# An antibody against the strand edge of small nuclear ribonucleoprotein G

The binder covers a patch of β-strands, together with the neighbouring loops and a short helix, on small nuclear ribonucleoprotein G from Ustilaginomycotina. The surface mixes exposed valines, isoleucines and phenylalanines with polar and charged side chains.

Target sequence: MAKVSQPELKRFLDKRIAVNIQGGRKIQGTLRGFDMFLNLVVDEAIEQVHPEAGNPNVWQDGDRCGTVVVRGNSVTSLEALENVKTR

Starting antibody Fv: VH: QVQLVQSGAEVKKPGASVKVSCKASGYRFKYYDMHWVRQAPGQGLEWMGYIGPDDGETNYHQNFKDRVTMTRDTSISTAYMELSRLRSDDTAVYYCARWPGFVVPDEYDNPWGQGTTVTVSS VL: DIVMSQSPSSLSASVGDRVTITCKSSQSLSTDSELVILLAWYQQKPGKSPKLLIYWASRRASGVPDRFSGSGSGTDFTLTISSLQPEDFATYYCQQELSGITFGQGTKLEIK

Folding the sequences together gives this model.
Amino acid sequence: MAKVSQPELKRFLDKRIAVNIQGGRKIQGTLRGFDMFLNLVVDEAIEQVHPEAGNPNVWQDGDRCGTVVVRGNSVTSLEALENVKTR
Amino acid sequence: QVQLVQSGAEVKKPGASVKVSCKASGYRFKYYDMHWVRQAPGQGLEWMGYIGPDDGETNYHQNFKDRVTMTRDTSISTAYMELSRLRSDDTAVYYCARWPGFVVPDEYDNPWGQGTTVTVSS
Amino acid sequence: DIVMSQSPSSLSASVGDRVTITCKSSQSLSTDSELVILLAWYQQKPGKSPKLLIYWASRRASGVPDRFSGSGSGTDFTLTISSLQPEDFATYYCQQELSGITFGQGTKLEIK
């Protein structure tokens, strides 16, 4: 199970990210915070949807969600959508 | 409409096991964890744990982890909670409930099953 | 576990009264961003399952009348019913979801 640790999350603060969520859901938004239990607060969030059934690799913007909480146990992976310094 | 429908009341003797079912409808079962909460007569609510319906991963409260098993059958959108080595103080109403792992303000919803009474008596 | 302590344990009131119930957590329920507070309030009537009233400390769940309001931050939280109605006599629970789930012990609201 691919979970992001607390030190890795600091690099993503105030960056646009994509969050893959248990059950195959996905959102994009700006990471505004997290806690010691790796719950995420994501701002200006947009849920991602598949435009057609049967094509799992194609995503497009769906509903605008505003501020979103994603429970740490529900995150399957997290990706930066803009450059993140690794040094 | 979202519905969680639980199996009927059970009467058990100490040392037995009970398995309660919770059939979900009206939503995509794989999107949400299924939680179990019990309430002894005249007492408050006690969280027991959850199962992730997509991956089957469980998280049990430490008070129950030796005796509880949570499972699901995604083909019929049904979650199960089994409690073994029953004692008289396990007499309670057992609820299934859906907490979202992903929460938007306009879509926060927390449906509960109707409850299953389990009575443990000698 | 994060411990949730409610006060009072029981309360008698009349229709039309303003009612306040408090809840204290053993640690802060605010996230680092302070945008979200992982505290909820539930109503439970005898023989029924609990019903969500308030989430994120202050947001009303769908279909909940506006006489119910929640407030607080950090470790101190309040549920207020501004004008009590006959259907509001019930037991009320606070609940944290920051780490696992813990409920307060409940506050029983009875008819005076």
């Amino acid at each position: 199970m691919a979970k992001v640790s607390q030190p890795e999350l600091k690099r993503f603060l105030d960056k646009r990210i994509a969050v893959n969520i248990q059950g195959g859901r996905k959102i994009q938004g700006t990471l505004r915070g997290f806690d010691m239990f790796l719950n995420l607060v994501v701002d200006e969030a947009i849920e991602q949807v598949h435009p057609e059934a049967g094509n799992p690799n194609v995503w497009q913007d769906g509903d605008r969600c505003g501020t979103v909480v994603v429970r740490g146990n529900s995150v399957t992976s997290l990706e930066a959508l803009e450059n993140v310094k690794t040094r | 409409q979202v519905q969680l429908v639980q199996s009927g009341a059970e009467v058990k003797k100490p040392g037995a096991s009970v398995k309660v079912s919770c059939k979900a409808s009206g939503y995509r079962f794989k999107y949400y964890d299924m939680h179990w909460v019990r309430q002894a007569p005249g007492q408050g609510l006690e969280w027991m744990g959850y199962i992730g319906p997509d991956d089957g991963e469980t998280n049990y409260h430490q008070n129950f982890k030796d005796r509880v098993t949570m499972t699901r059958d995604t083909s019929i959108s049904t979650a199960y909670m089994e409690l073994s080595r029953l004692r008289s103080d396990d007499t309670a109403v057992y609820y299934c409930a859906r907490w979202p792992g992903f929460v938007v303000p306009d879509e926060y919803d927390n449906p509960w099953g109707q409850g299953t009474t389990v009575t443990v008596s000698s | 576990d994060i411990v949730m302590s409610q006060s009072p344990s029981s309360l008698s009131a009349s229709v039309g009264d303003r009612v306040t119930i408090t809840c204290k957590s053993s640690q802060s329920l605010s996230t680092d961003s302070e945008l979200v507070i992982l505290l909820a309030w539930y109503q439970q009537k005898p023989g029924k399952s609990p019903k969500l009233l308030i989430y994120w400390a202050s947001r009303r769940a769908s279909g909940v009348p506006d006489r119910f309001s929640g407030s607080g931050s950090g470790t101190d939280f309040t549920l207020t019913i501004s004008s009590l109605q006959p259907e509001d006599f019930a037991t009320y629970y606070c609940q944290q979801e920051l780490s696992g789930i813990t409920f307060g012990q409940g506050t029983k609201l009875e008819i005076k």

The structures and changes in binding described here are all computed, not measured. Numbering is sequential along each chain. Binder residues carry VH or VL, and unprefixed residues belong to the target.

At the outset, CDR-H3 pairs its backbone with V69 and R71, the other VH loops sit around Q22, G23 and N73, and VL covers F37, V41 and their neighbours. Each variant is made from the incumbent, the best design so far.

## The rim and the central strand

The VH Y31V + VH E107K variant is predicted to bind about as tightly as the starting design, which remains the incumbent. The valine still meets G23 but falls short of R25, and VH K30 and VH D54 lose hold of G23. The lysine only grazes D63, where the glutamate had no lasting partner. These lost rim contacts seem either cheap or compensated.

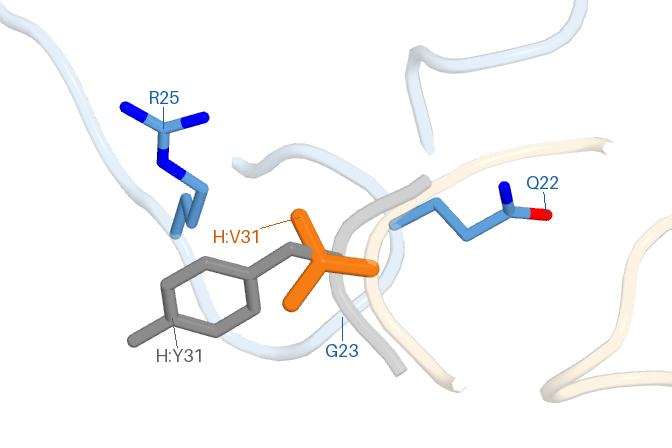
VH Y31V beside target Q22, G23 and R25, with the old side chain gray, the new one orange and target residues blue. The close-ups each come from a single predicted structure, whose polar contacts are dashed; some don't hold up in repeat predictions, and the text doesn't count them.

Introducing VH P105W + VL D32F leaves predicted affinity essentially unchanged, and neither change is kept. The proline only skimmed C65 and T67, whereas the tryptophan rests on T67 and pairs with its backbone. The phenylalanine lies against G33, where the aspartate met F34. VL E97 gains contact with R71, but VL T31 leaves V41 and VL L35 leaves both R32 and V41, so gains and losses may cancel.

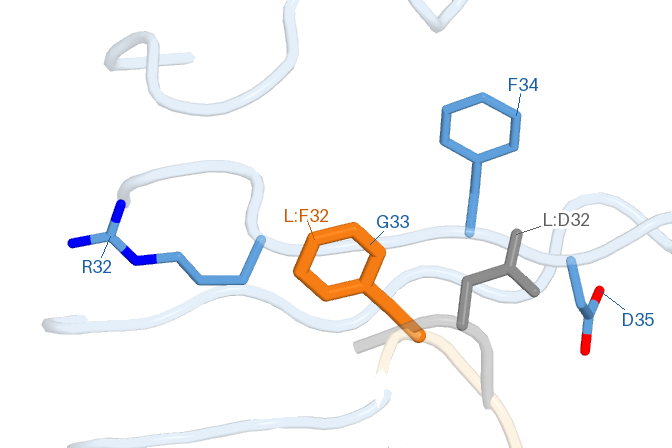
VL D32F beside target R32, G33, F34 and D35.

With VH Y50E + VH V104Y, the complex is predicted to form less readily. The original tyrosine hydrogen-bonded to N73, and the valine nestled against C65 and V68. The variant cannot be placed reliably, so a new charge near N73 and crowding on the strand are both only possibilities.

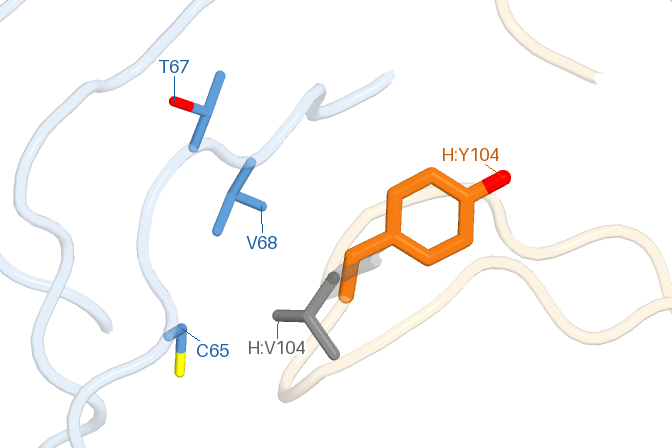
VH V104Y near target C65, T67 and V68.

The VH V103I variant is expected to bind less tightly than the incumbent. The valine pairs with V69 through its backbone, which isoleucine could also do, yet no dependable pose emerges. The contacts do not explain this, though there may be little room for a longer side chain.

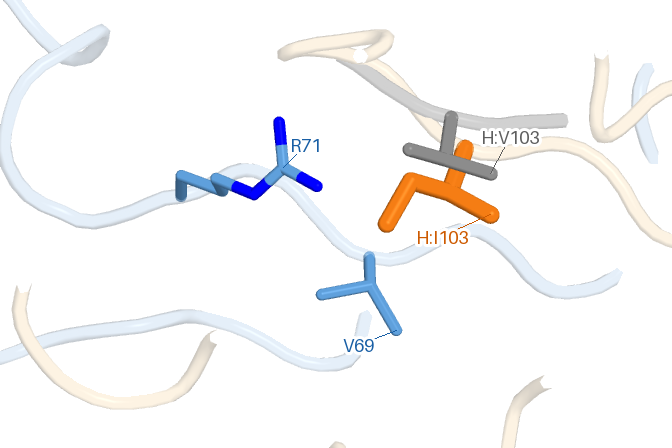
VH V103I beside target V69 and R71.

Introducing VL L38E lowers predicted affinity. The leucine lies lightly against N39, V69 and R71, and the variant's geometry is uncertain. Partly burying a carboxylate beside V69 probably costs more than the nearby arginine repays.

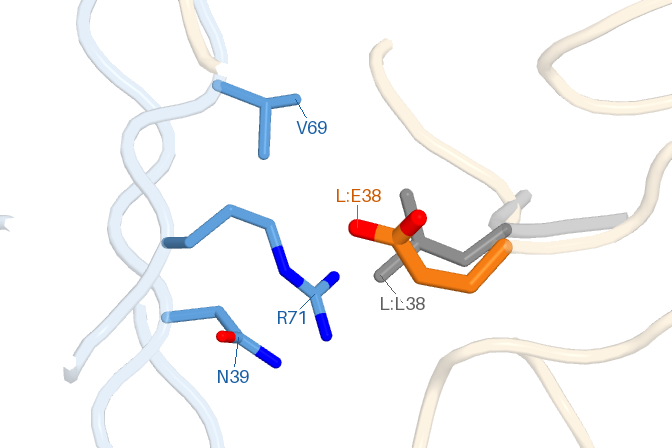
VL L38E, laid onto the earlier design's pose, with target N39, V69 and R71.

## Around Q22 and G23

With VH D54E + VL S99F, the modelled complex forms less readily. The aspartate hydrogen-bonded to the G23 backbone, and the serine sat against F37. Both replacements are larger and might crowd their sites, but the pose is unresolved and neither can be singled out.

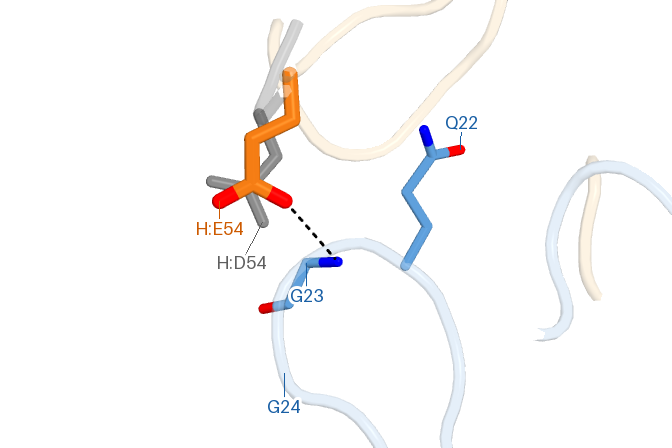
VH D54E beside target Q22, G23 and G24.

The VH Y31F variant is predicted to bind about as tightly as the incumbent and is not retained. Phenylalanine covers G23 and R25 just as tyrosine does, suggesting that the hydroxyl contributes little.

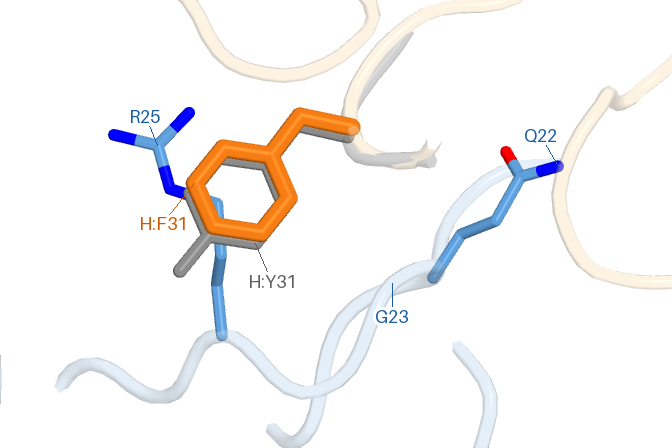
VH Y31F beside target Q22, G23 and R25.

Introducing VH G52N raises predicted affinity, and this variant becomes the incumbent. Glycine scarcely reached Q22, while asparagine hydrogen-bonds to it. VH K30 also trades its contact with G23 for a backbone hydrogen bond to Q22. A small amide, able both to donate and to accept, appears well matched to this glutamine.

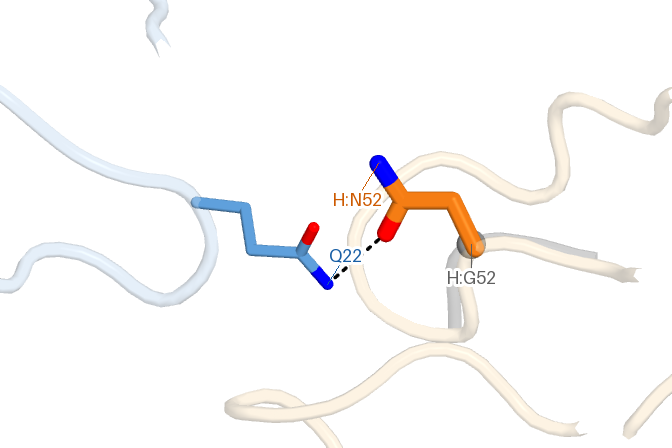
VH G52N beside target Q22.

With VH G101D, the complex is expected to form less readily. Aspartate preserves the backbone pairing with R71 and adds hydrogen bonds to Q22 and S74, while VH K30 loses its bond to Q22. That loss, or the cost of stripping water from a charged group, may outweigh the added contacts.

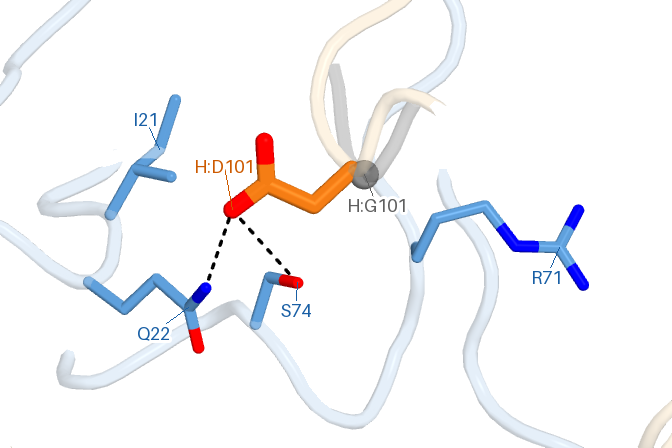
VH G101D among target I21, Q22, R71 and S74.

## The charged flanks, R71 and the hydrophobic patch

The VH D33Q + VH E107R + VL S33R + VL V36L variant is predicted to bind more tightly, and all four changes pass into the incumbent. VH R107 forms a salt bridge with D63, which the glutamate would tend to repel. VL R33 extends well beyond the serine's glancing contacts, lying against L13 and R32, bonding to the R32 backbone and pairing with D14. VH Q33 keeps the hydrogen bond to N73 but drops that to Q22, and VL L36 covers V41 and V69 as valine did.

Nearby, VH N52 and VH D54 close in on Q22, while the contacts of VH K30 with Q22 and VH Y31 with G23 lapse, as does the VH Y50 hydrogen bond to N73. Charge complementarity is a plausible source of the gain, but no change is isolated.

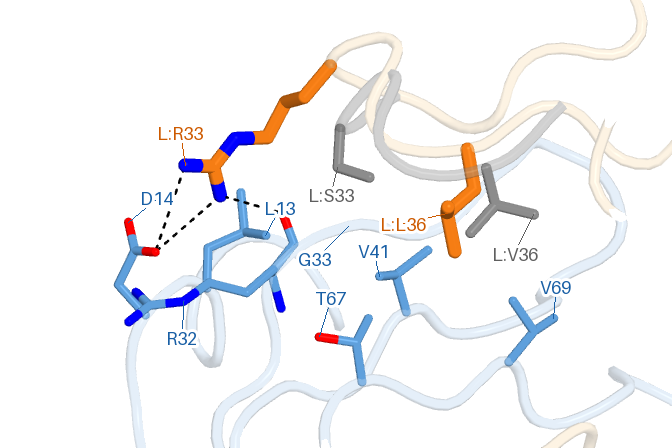
VL S33R + VL V36L with target L13, D14, R32, V41 and V69.

Introducing VH W99L + VL E97Y sharply reduces predicted affinity. In the incumbent, the tryptophan brushes R71 and the glutamate forms a salt bridge with it. No trustworthy pose remains, and disturbing the surroundings of this arginine is the likely cause.

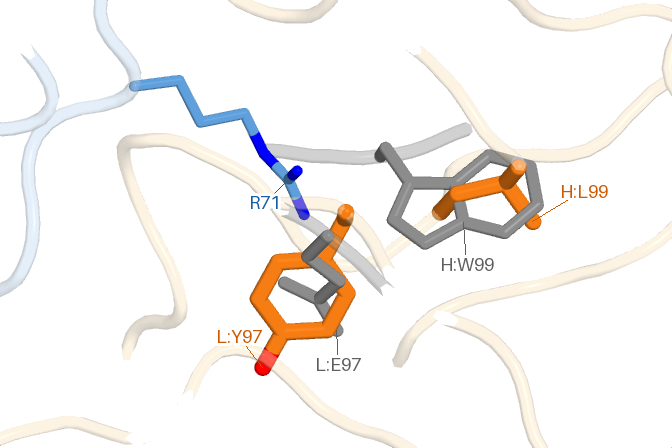
VH W99L + VL E97Y, laid onto the earlier design's pose, around target R71.

With VH F102L + VL R33E, the modelled complex forms about as readily, so the incumbent stands. Leucine keeps I21 and I27, gives up R25 and V70, and picks up V68. The glutamate loses the arginine's whole grip on L13, D14 and R32. Unless the leucine compensates, that grip matters less than its appearance suggests.

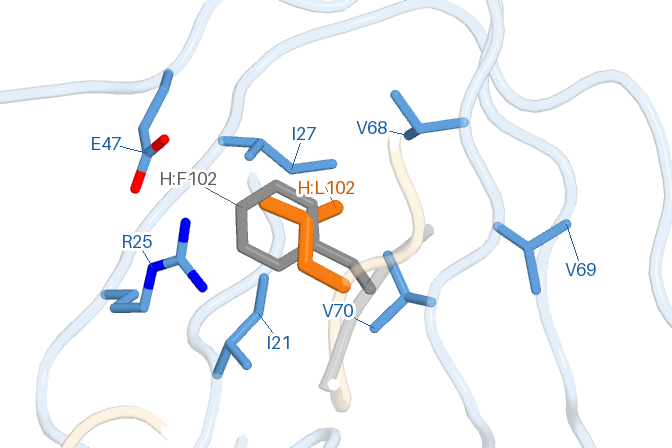
VH F102L among target I21, R25, I27, V68 and V70.

The VH Q33L + VH V103Y + VL R33V + VL L36F variant is predicted to bind far less tightly than the incumbent. It removes polar partners for N73 and D14 and puts aromatic rings at positions adjoining V69. Its placement is too uncertain to assign blame, although crowding at VH 103 would agree with the earlier isoleucine result.

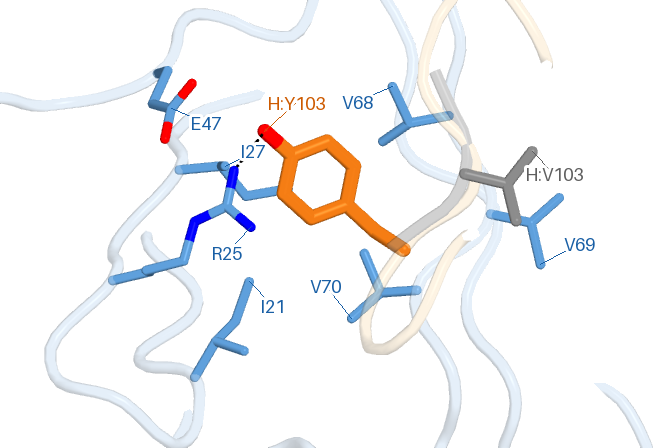
VH V103Y with target I21, I27, V68, V69 and V70.

Introducing VH F102I + VL L35K + VL W56D + VL L98R decreases computed affinity. Isoleucine touches I21 and V68 but loses the ring's reach to R25, I27 and V70. Aspartate abandons the tryptophan's contacts with V68 and V69, while lysine retains the leucine's with R32 and V41. VL R98 holds the old contacts and adds a salt bridge to D35. Elsewhere, VH K30 regains Q22 and VH Q33 loses N73. Reduced hydrophobic cover may outweigh the new ion pair.

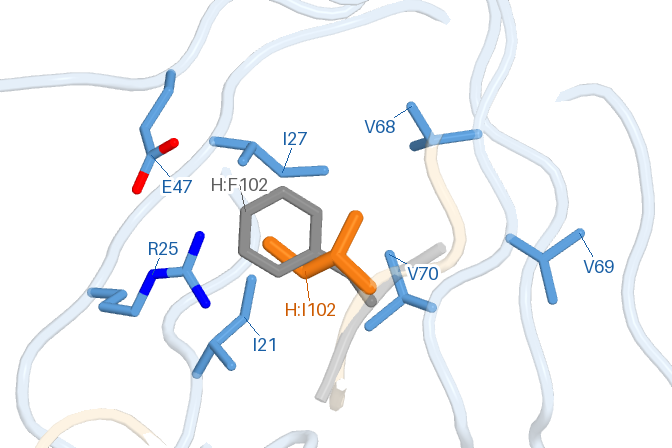
VH F102I among target I21, R25, I27, V68 and V70.

With VL E97Y alone, the complex is predicted to form far less readily. Tyrosine cannot replace the salt bridge to R71, and the variant finds no convincing pose. This change is therefore enough for a large loss, while the separate effect of VH W99L remains unknown.

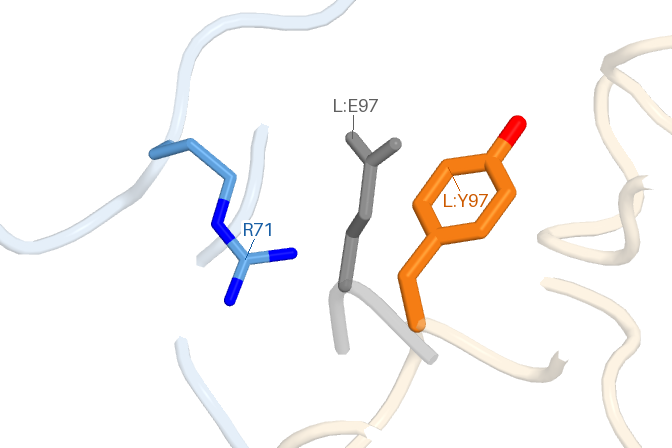
VL E97Y beside target R71.

## Between Q22 and the short helix

The VH G101S + VL L35A variant is expected to bind more tightly and becomes the incumbent. Serine keeps the backbone pairing with R71 and adds a hydrogen bond to Q22, while alanine withdraws from R32 and V41. Comparison with VH G101D suggests that this site prefers a small, neutral polar group, though the alanine may share the credit.

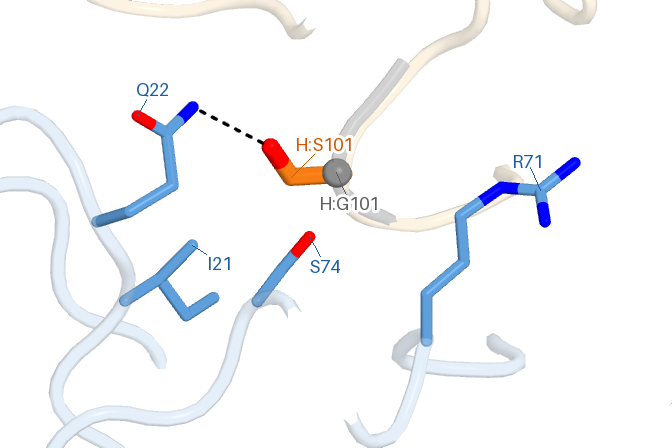
VH G101S among target I21, Q22, R71 and S74.

Introducing VH K30T leaves predicted affinity about where it was, and the lysine stays. Either residue only skims Q22 and G23, so the side chain seems to matter little.

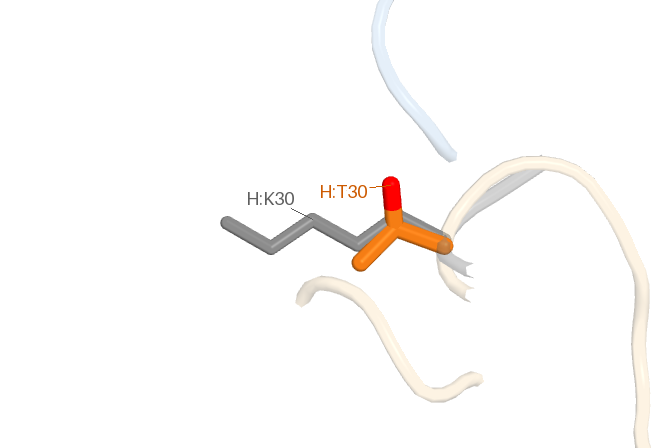
VH K30T, with no target residue close enough to be drawn.

With VH Y50Q + VH D54G, the modelled complex forms more readily, and both changes are kept. Glutamine maintains the hydrogen bond to N73 without the ring's packing. Glycine gives up the aspartate's hold on G23 and bonds to Q22 through its backbone. The VH K30 backbone also returns to Q22, and VH N52 reaches the N73 backbone. Together, the smaller residues may let CDR-H2 settle more favorably.

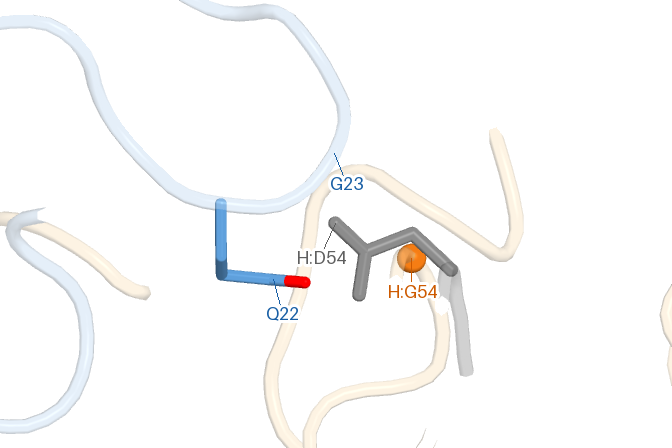
VH D54G beside target Q22 and G23.

## The whole interface

This last incumbent is the best design of the run, with a confidently modelled interface and far better predicted binding than the start. It carries VH D33Q + Y50Q + G52N + D54G + G101S + E107R and VL S33R + L35A + V36L.

Final design: VH: QVQLVQSGAEVKKPGASVKVSCKASGYRFKYYQMHWVRQAPGQGLEWMGQINPGDGETNYHQNFKDRVTMTRDTSISTAYMELSRLRSDDTAVYYCARWPSFVVPDRYDNPWGQGTTVTVSS VL: DIVMSQSPSSLSASVGDRVTITCKSSQSLSTDREALILLAWYQQKPGKSPKLLIYWASRRASGVPDRFSGSGSGTDFTLTISSLQPEDFATYYCQQELSGITFGQGTKLEIK

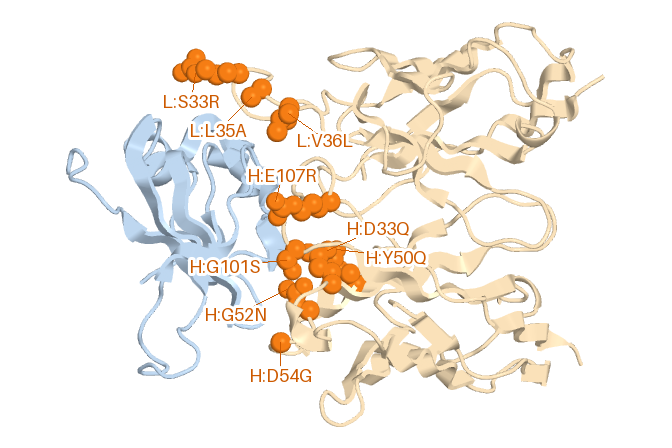
The final complex, with the target pale blue, the binder pale orange and side chains that differ from the start as orange spheres.

The predictions favor a binder that pairs the backbone of VH 101 and VH 103 with R71 and V69, and offers R71 a carboxylate from VL E97. Around this core they favor hydrophobic cover: phenylalanine, or perhaps leucine, at VH 102 over I21 and I27, VH V104 on V68, VL L38 and VL W56 on V69, and VL L98 on F37.

Toward Q22, N73 and S74, the preference is for neutral hydrogen-bonding residues. Asparagine at VH 52 has the clearest support, while glutamines at VH 33 and VH 50, serine at VH 101 and glycine at VH 54 are supported only in combination. The same caution applies to VH R107 opposite D63. VL R33 makes no steady contact in the final model and may be dispensable.

The predictions argue against replacing the R71 salt bridge with an aromatic ring, enlarging VH V103, or placing an acid at VL 38 or VH 101, even where it adds hydrogen bonds.